# A minibinder on the edge of a META domain

The starting design was a 77-residue minibinder, modelled against the META domain-containing protein of Chryseobacterium lacus.

Target sequence, possibly a single domain of that protein: MKSFAMQLLLPLMLILMMNCNSQHNKDQLQKQWSLISFSDFDKTLLTKNNAYLNLIPKESAENQYSAYMGCNNLFLTAKFDSKGNVEFSDIGATMMYCENNMELEKNFISQIAEMKSYRIENQRLILADGQGNEMIFTTSEK

Starting design: QSRRDRKSMLYVKAGGEERRYEFTEEEAIELIYRLAREFGKENYEFNMKVIRDDGGRKYTLFLSEEQLELFLKILAQ

Co-folded model of the target and the binder:
Amino acid sequence: MKSFAMQLLLPLMLILMMNCNSQHNKDQLQKQWSLISFSDFDKTLLTKNNAYLNLIPKESAENQYSAYMGCNNLFLTAKFDSKGNVEFSDIGATMMYCENNMELEKNFISQIAEMKSYRIENQRLILADGQGNEMIFTTSEK
Amino acid sequence: QSRRDRKSMLYVKAGGEERRYEFTEEEAIELIYRLAREFGKENYEFNMKVIRDDGGRKYTLFLSEEQLELFLKILAQ
């Protein structure tokens, strides 16, 4: 009797854990993410520029998100799958000139389109292009 | 990495007209940001589409007629 009941409870628990894990991963992704590491840019510059990628869904446009690297408002389309793949497309921006560092924004626009994979570890989002280039983000949100 | 050698197409839209220019990706991005510097505090918009078949990109600039005139001046240099 105990063995039979244990056998039924274990499969049910695994199904529930898989469903919770899937929703938890989606909730972890859909946040505003501050950029803390990218190329050889100093972390102080990333902080001063208030650099971020905002993955909070917008109801007006499917898979459309925003970013900011210190000057222009950026927008992009991104598709994340459950296997750690990501595809960025339709990257756009307003273009004004800021006398501060424009190199971060230029490099972000160029590199974000090359990113192919993502992972979330300890409240960090890591984007990678498979060639040794990464962008690392963090959040204080749960 | 050969990303800088990828072909791209720069489309310039102003006043209902469209002009096309062929650049490498590096040339297109550098031109986009040079235009931002030359316009000063005036702004314009661009969009980049990723073409996955060959890794190429399409860049579209949305300029006013005044901004187009400056753009054409820069290209004539």

The binder laid its third strand alongside the target, with Y44, F46 and M48 making backbone hydrogen bonds to target M95, A93 and I91. From its first helix, Y33 packed among target M95, M102, E105 and K106, while E30 formed a salt bridge with that lysine. Binder R3, R6 and R57 gathered around target S110 and E114.

All the structures and binding effects here came from computer prediction, not laboratory tests. Each variant was built on the incumbent, the best design up to that point, and compared with it.

## The strand and its flanks

With N43F/F46L, predicted binding came out far weaker than for the incumbent, and no reliable pose emerged. Binder N43 had only grazed the target, but F46 had rested on target A93, M95 and I109. Leucine may have underfilled that hydrophobic patch, though the edits could not be separated.

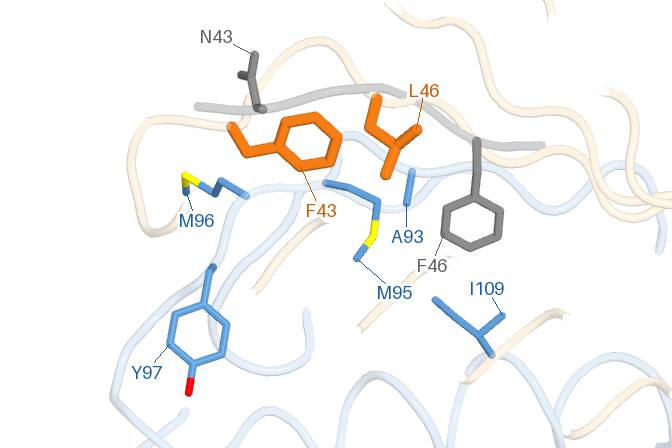
N43F/F46L laid onto the earlier pose near target A93, M95 and I109, with old side chains gray, new ones orange and target residues blue. Each close-up shows one of several predicted models, with close polar atoms joined by dashes; the discussion ignores those that don't recur across predictions.

Were the binder to take on R3V, the predicted result would be essentially no change in binding. Valine gave up the arginine's hydrogen bonds to target S110 but still touched target E114. Exposed bonds compete with water, so these may have been worth little. The incumbent stayed.

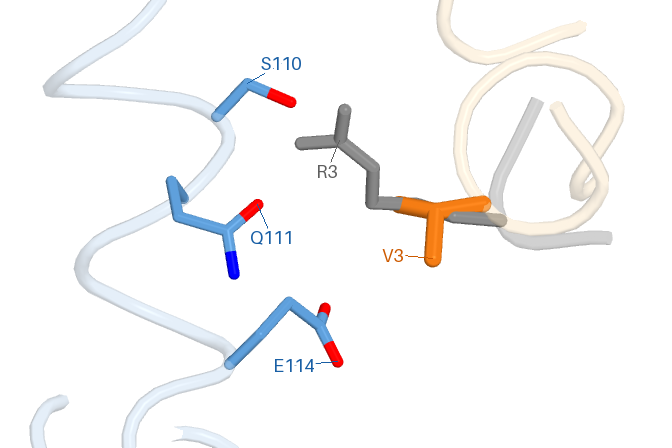
R3V beside target S110, Q111 and E114.

Of the two, the incumbent and the E30Q/A36N/N43V variant, the better predicted binder was the incumbent, by far. The variant had no dependable pose. It removed the charge that paired binder E30 with target K106 and altered two residues skimming target M95 and M96; any of these could have mattered.

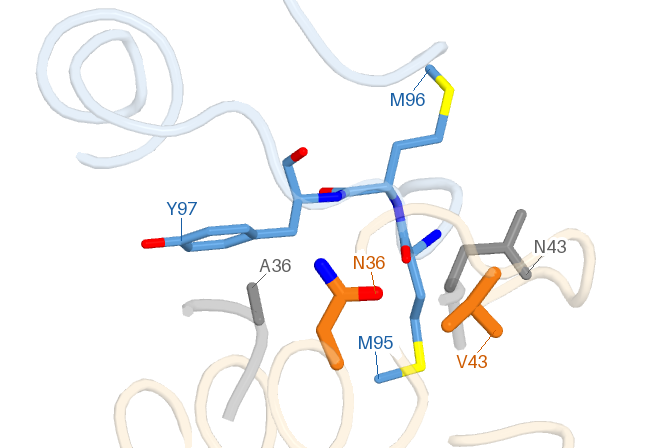
A36N/N43V near target M95, M96 and Y97.

With R3P/R57L, computed binding came out stronger, making this the incumbent. Binder P3 only brushed target Q111, and L57 packed against target S110, surrendering the arginine's hydrogen bond there and its salt bridge to target E114. Binder E45 and N47 now met target T94, and binder R52 reached target E114. The strand appeared to have slid two residues along the target, perhaps into a better fit, though neither edit could claim the gain alone.

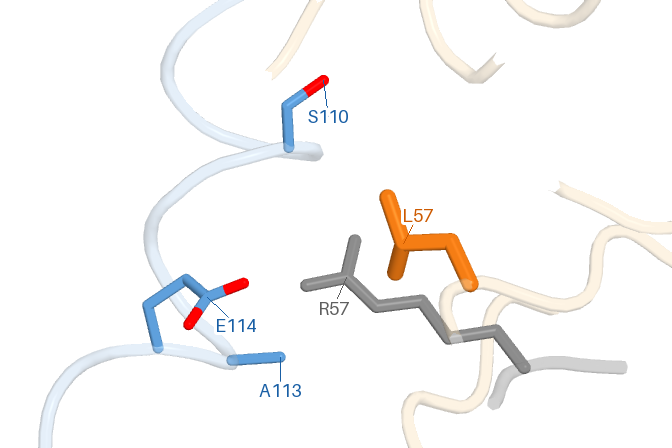
R57L beside target S110, A113 and E114.

## The binder's helix and the target's loop

Were the binder to take on A36W/E45S/K49I, the expected result would be a large loss of binding. No convincing pose remained. Binder A36 had sat just off target M96 and Y97, where tryptophan may not have fitted. Binder E45 had leaned on target T94, and K49 had grazed target I91 and G92, so the strand edits were suspects too.

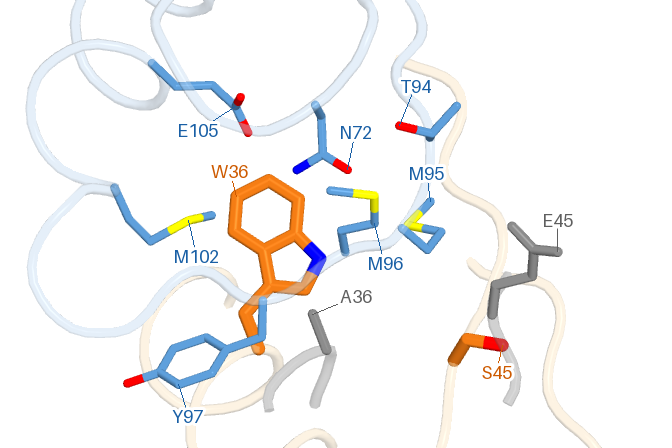
A36W/E45S near target T94, M95, M96 and Y97.

Between the incumbent and Y33N/A36I, the prediction strongly favored the incumbent, leaving the variant without a trustworthy pose. Binder Y33 had combined broad packing with a hydrogen bond to target E105. Asparagine is too short and polar to replace that ring, and the branched isoleucine at binder position 36 may have added crowding.

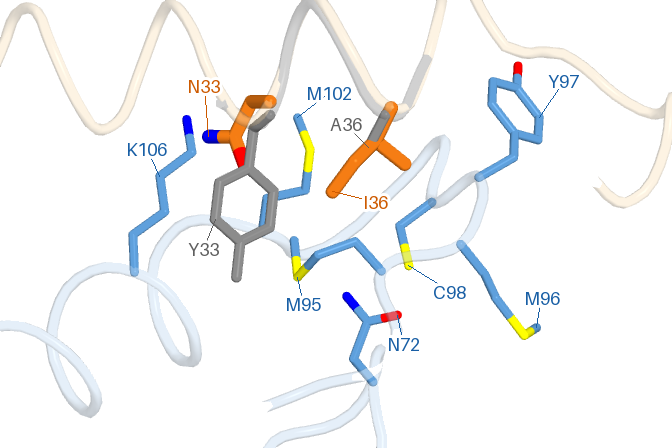
Y33N/A36I laid onto the earlier pose near target M95, Y97, M102 and K106.

With A36E/E45S/L57E, modelled binding came out far weaker, and the placement was again uncertain. One new glutamate faced the target's M96 and Y97; the other replaced the leucine on target S110, near acidic target E114. Repulsion or crowding could have been responsible. Every replacement of binder A36 had fared badly, but always alongside other edits.

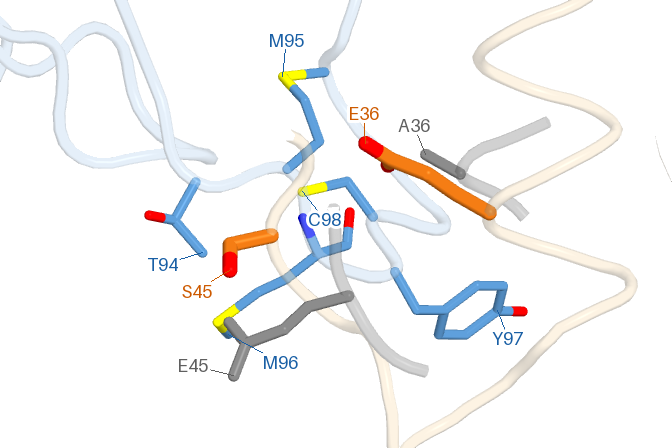
A36E/E45S laid onto the earlier pose near target T94, M96 and Y97.

## Between the target's strand and helix

Were the binder to take on V50H, the predicted result would be an improvement in binding. Valine had packed on target I91 and paired with its backbone. Histidine instead lay against target A113 and hydrogen-bonded to its backbone, suggesting that a longer polar side chain could usefully reach the target's helix. Binder R4 also gained a bond to target N107, while binder R52 lost some packing. This became the incumbent.

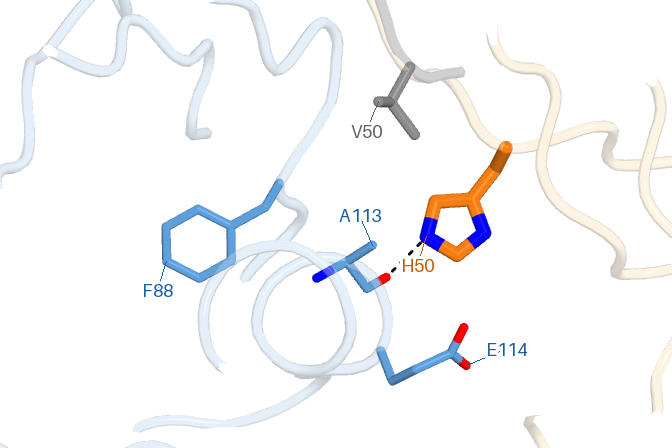
V50H near target F88, A113 and E114, with the old binder laid onto the new pose.

Of the incumbent and F23M/H50Q, the better predicted binder was the variant, which took over. Binder position 23 made no lasting target contact with either residue. Q50 restored the packing and backbone pairing with target I91 and added a hydrogen bond to the backbone of target I109. A flexible amide plausibly let one residue engage both strand and helix, although F23M could have helped indirectly.

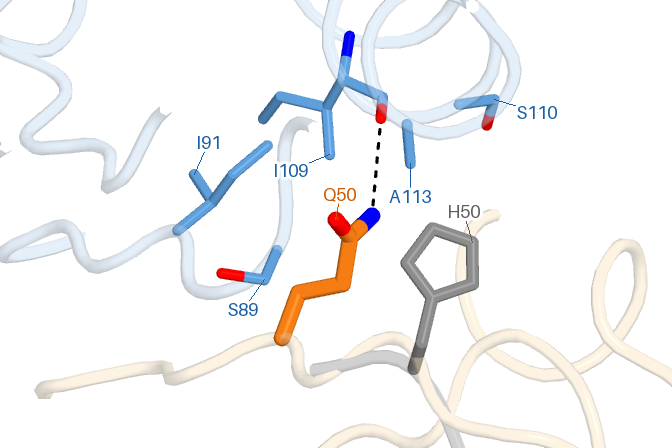
H50Q near target I91, I109 and A113, with the old binder laid onto the new pose.

## The rim and the strand pairing

With P3V/R37E, computed binding came out about equal to that of the incumbent, which stayed. Binder V3 touched target E114 more than proline had. Binder E37 packed on target Y97 as arginine had, suggesting that this contact depended little on charge.

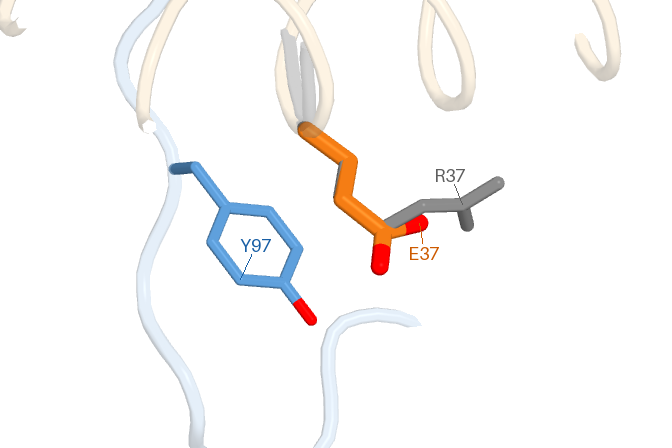
R37E beside target Y97.

Were the binder to take on R37E/I51V, no real change in binding would be expected. The contact with target Y97 survived, and binder position 51 only skimmed target S89 and D90 with either side chain. The incumbent remained.

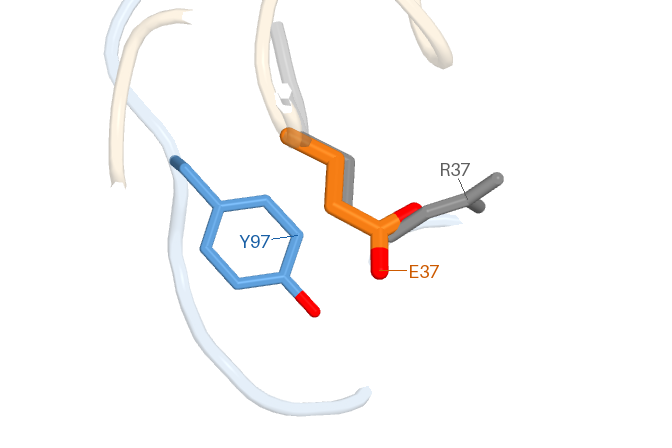
R37E next to target Y97.

Between the incumbent and R37F/F46L, the better modelled binder was the incumbent. Binder F37 still touched target Y97, and L46 kept the packing and backbone bond that F46 now made with target M95. These unchanged contacts did not explain the loss, although both variants carrying F46L had now fallen behind.

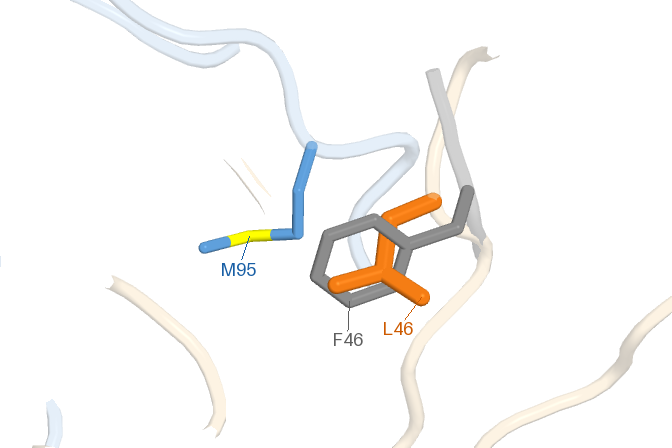
F46L beside target M95.

With P3V/R37E/Q50H, predicted binding came out weaker. The first two edits had been neutral together, which pointed to Q50H. Histidine lost the glutamine's bonds to target I91 and I109 and merely grazed target F88 and A113. The pose shifted, with binder Y44 replacing F46 opposite target M95, as at the start. Histidine had beaten valine, but glutamine seemed better at holding the strand in place.

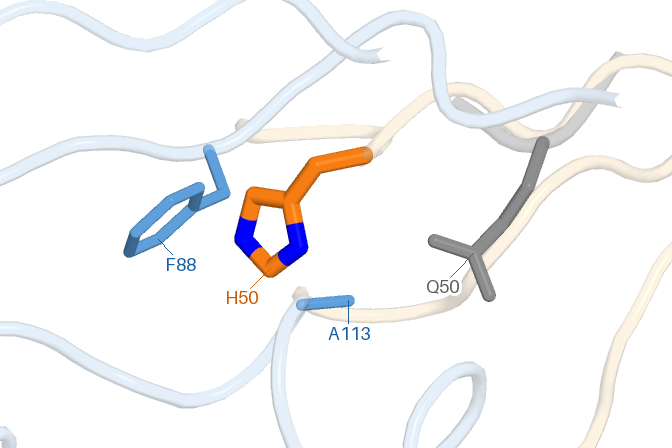
Q50H near target F88 and A113, with the old binder laid onto the new pose.

Were the binder to take on I29L/R37E, predicted binding would hardly change, so the incumbent stayed. Leucine, like isoleucine, packed against target K106, whose long hydrocarbon stem apparently accepted either shape. Binder E37 again lay on target Y97.

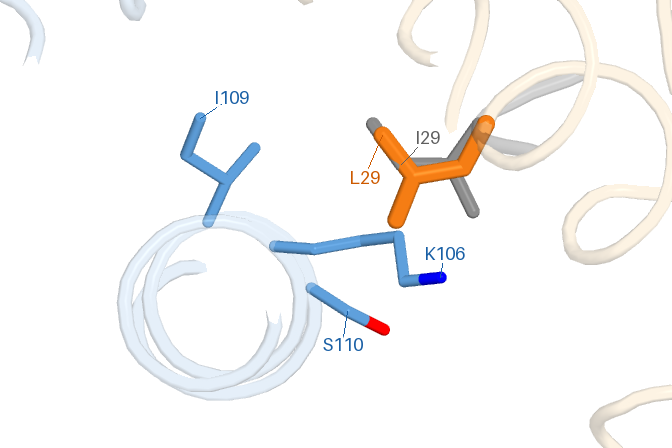
I29L beside target K106, I109 and S110.

## The target's helix and the neighboring strand

Of the incumbent and R4Y/L57M, the better predicted binder was the incumbent. Binder Y4 traded a hydrogen bond to target N107 for packing on target S110, while M57 only brushed target A113, where leucine had packed. The looser fit may have cost something, but neither edit was tested alone.

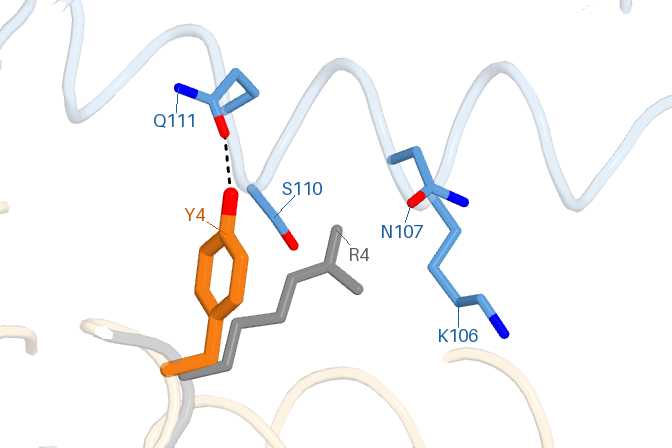
R4Y near target K106, N107 and S110.

With F46Y/Q50S, computed binding came out far weaker. Serine lost the bonds to target I91 and I109 and only grazed target S89. The pose moved: binder Y46 paired with target A93 rather than M95, and binder N47 and M48 lost their bonds to target T94 and A93. Serine was probably too short to bridge to the helix, though the tyrosine's hydroxyl may also have disturbed the fit.

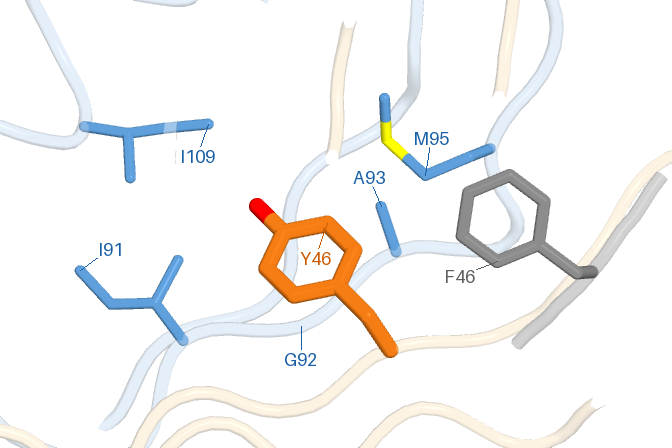
F46Y near target A93, M95 and I109, with the old binder laid onto the new pose.

Were the binder to take on R4K/K7P/E30D, the predicted result would be improved binding, and this variant became the incumbent. Binder K4 lost the hydrogen bond to target N107, and P7 had no persistent target contact. Binder D30 kept the salt bridge to target K106 but no longer packed on it. The contacts did not explain the gain; proline may have stiffened the binder's N-terminal region.

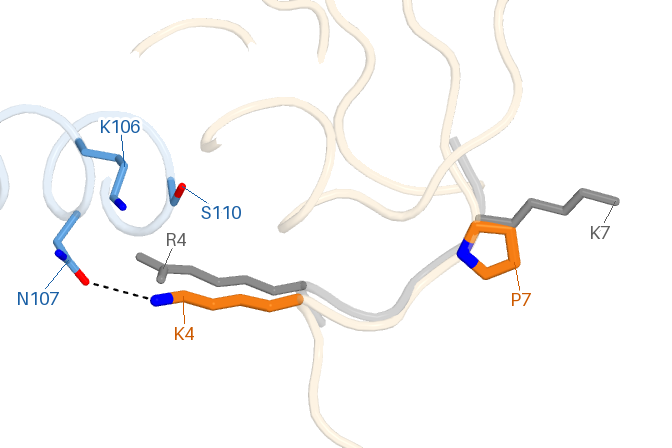
R4K/K7P near target K106, N107 and S110.

Between the incumbent and R37E/N47L, the prediction favored the incumbent. Binder E37 kept its contact with target Y97, but L47 exchanged a hydrogen bond to target T94 for packing on target F75. Binder R52 also lost its salt bridge to target E114. Since R37E had been tolerated before, the likelier cause was leucine's inability to partner the threonine's hydroxyl.

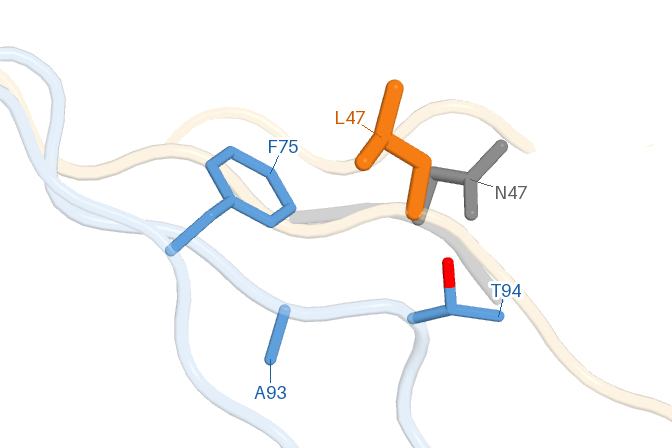
N47L near target F75, A93 and T94.

## What this target wants

The best design overall carried R3P/R4K/K7P/F23M/E30D/V50Q/R57L. It was predicted to bind far better than the start, with a confidently modelled interface.

Its sequence: QSPKDRPSMLYVKAGGEERRYEMTEEEAIDLIYRLAREFGKENYEFNMKQIRDDGGLKYTLFLSEEQLELFLKILAQ

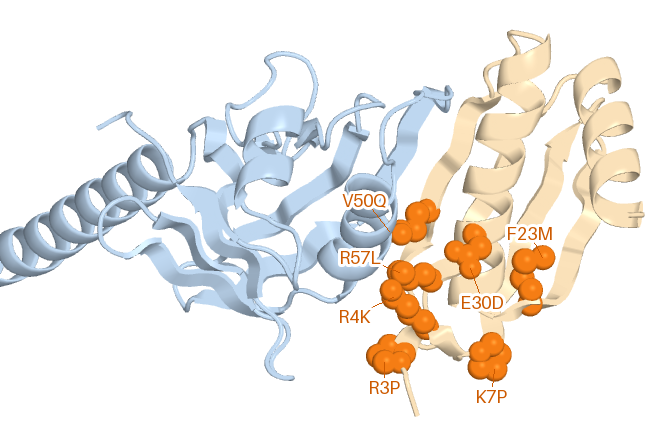
The final complex, with the target pale blue, the binder pale orange and side chains that differ from the start as orange spheres.

The predictions favored a strand with binder F46, M48 and Q50 paired to the backbones of target M95, A93 and I91. The clearest side-chain preference was glutamine at binder position 50, long and polar enough to reach the backbone of target I109 as well. The best design also kept phenylalanine against target M95 and a hydrogen-bonding side chain, binder N47, opposite target T94.

On the binder's helix, the favored pattern was tyrosine at 33 for packing and bonding to target E105, an acid at 30 and an aliphatic residue at 29 for target K106, and alanine at 36. Binder L57 covered target S110 and A113, while binder R6 and R52 answered the charge of target E114. Binder positions 3 and 37 tolerated quite different side chains.

The predictions argued against replacing binder Q50 with histidine and, less certainly because edits came together, against serine there, shrinking Y33, enlarging A36, replacing F46 or L57, or making position 47 hydrophobic.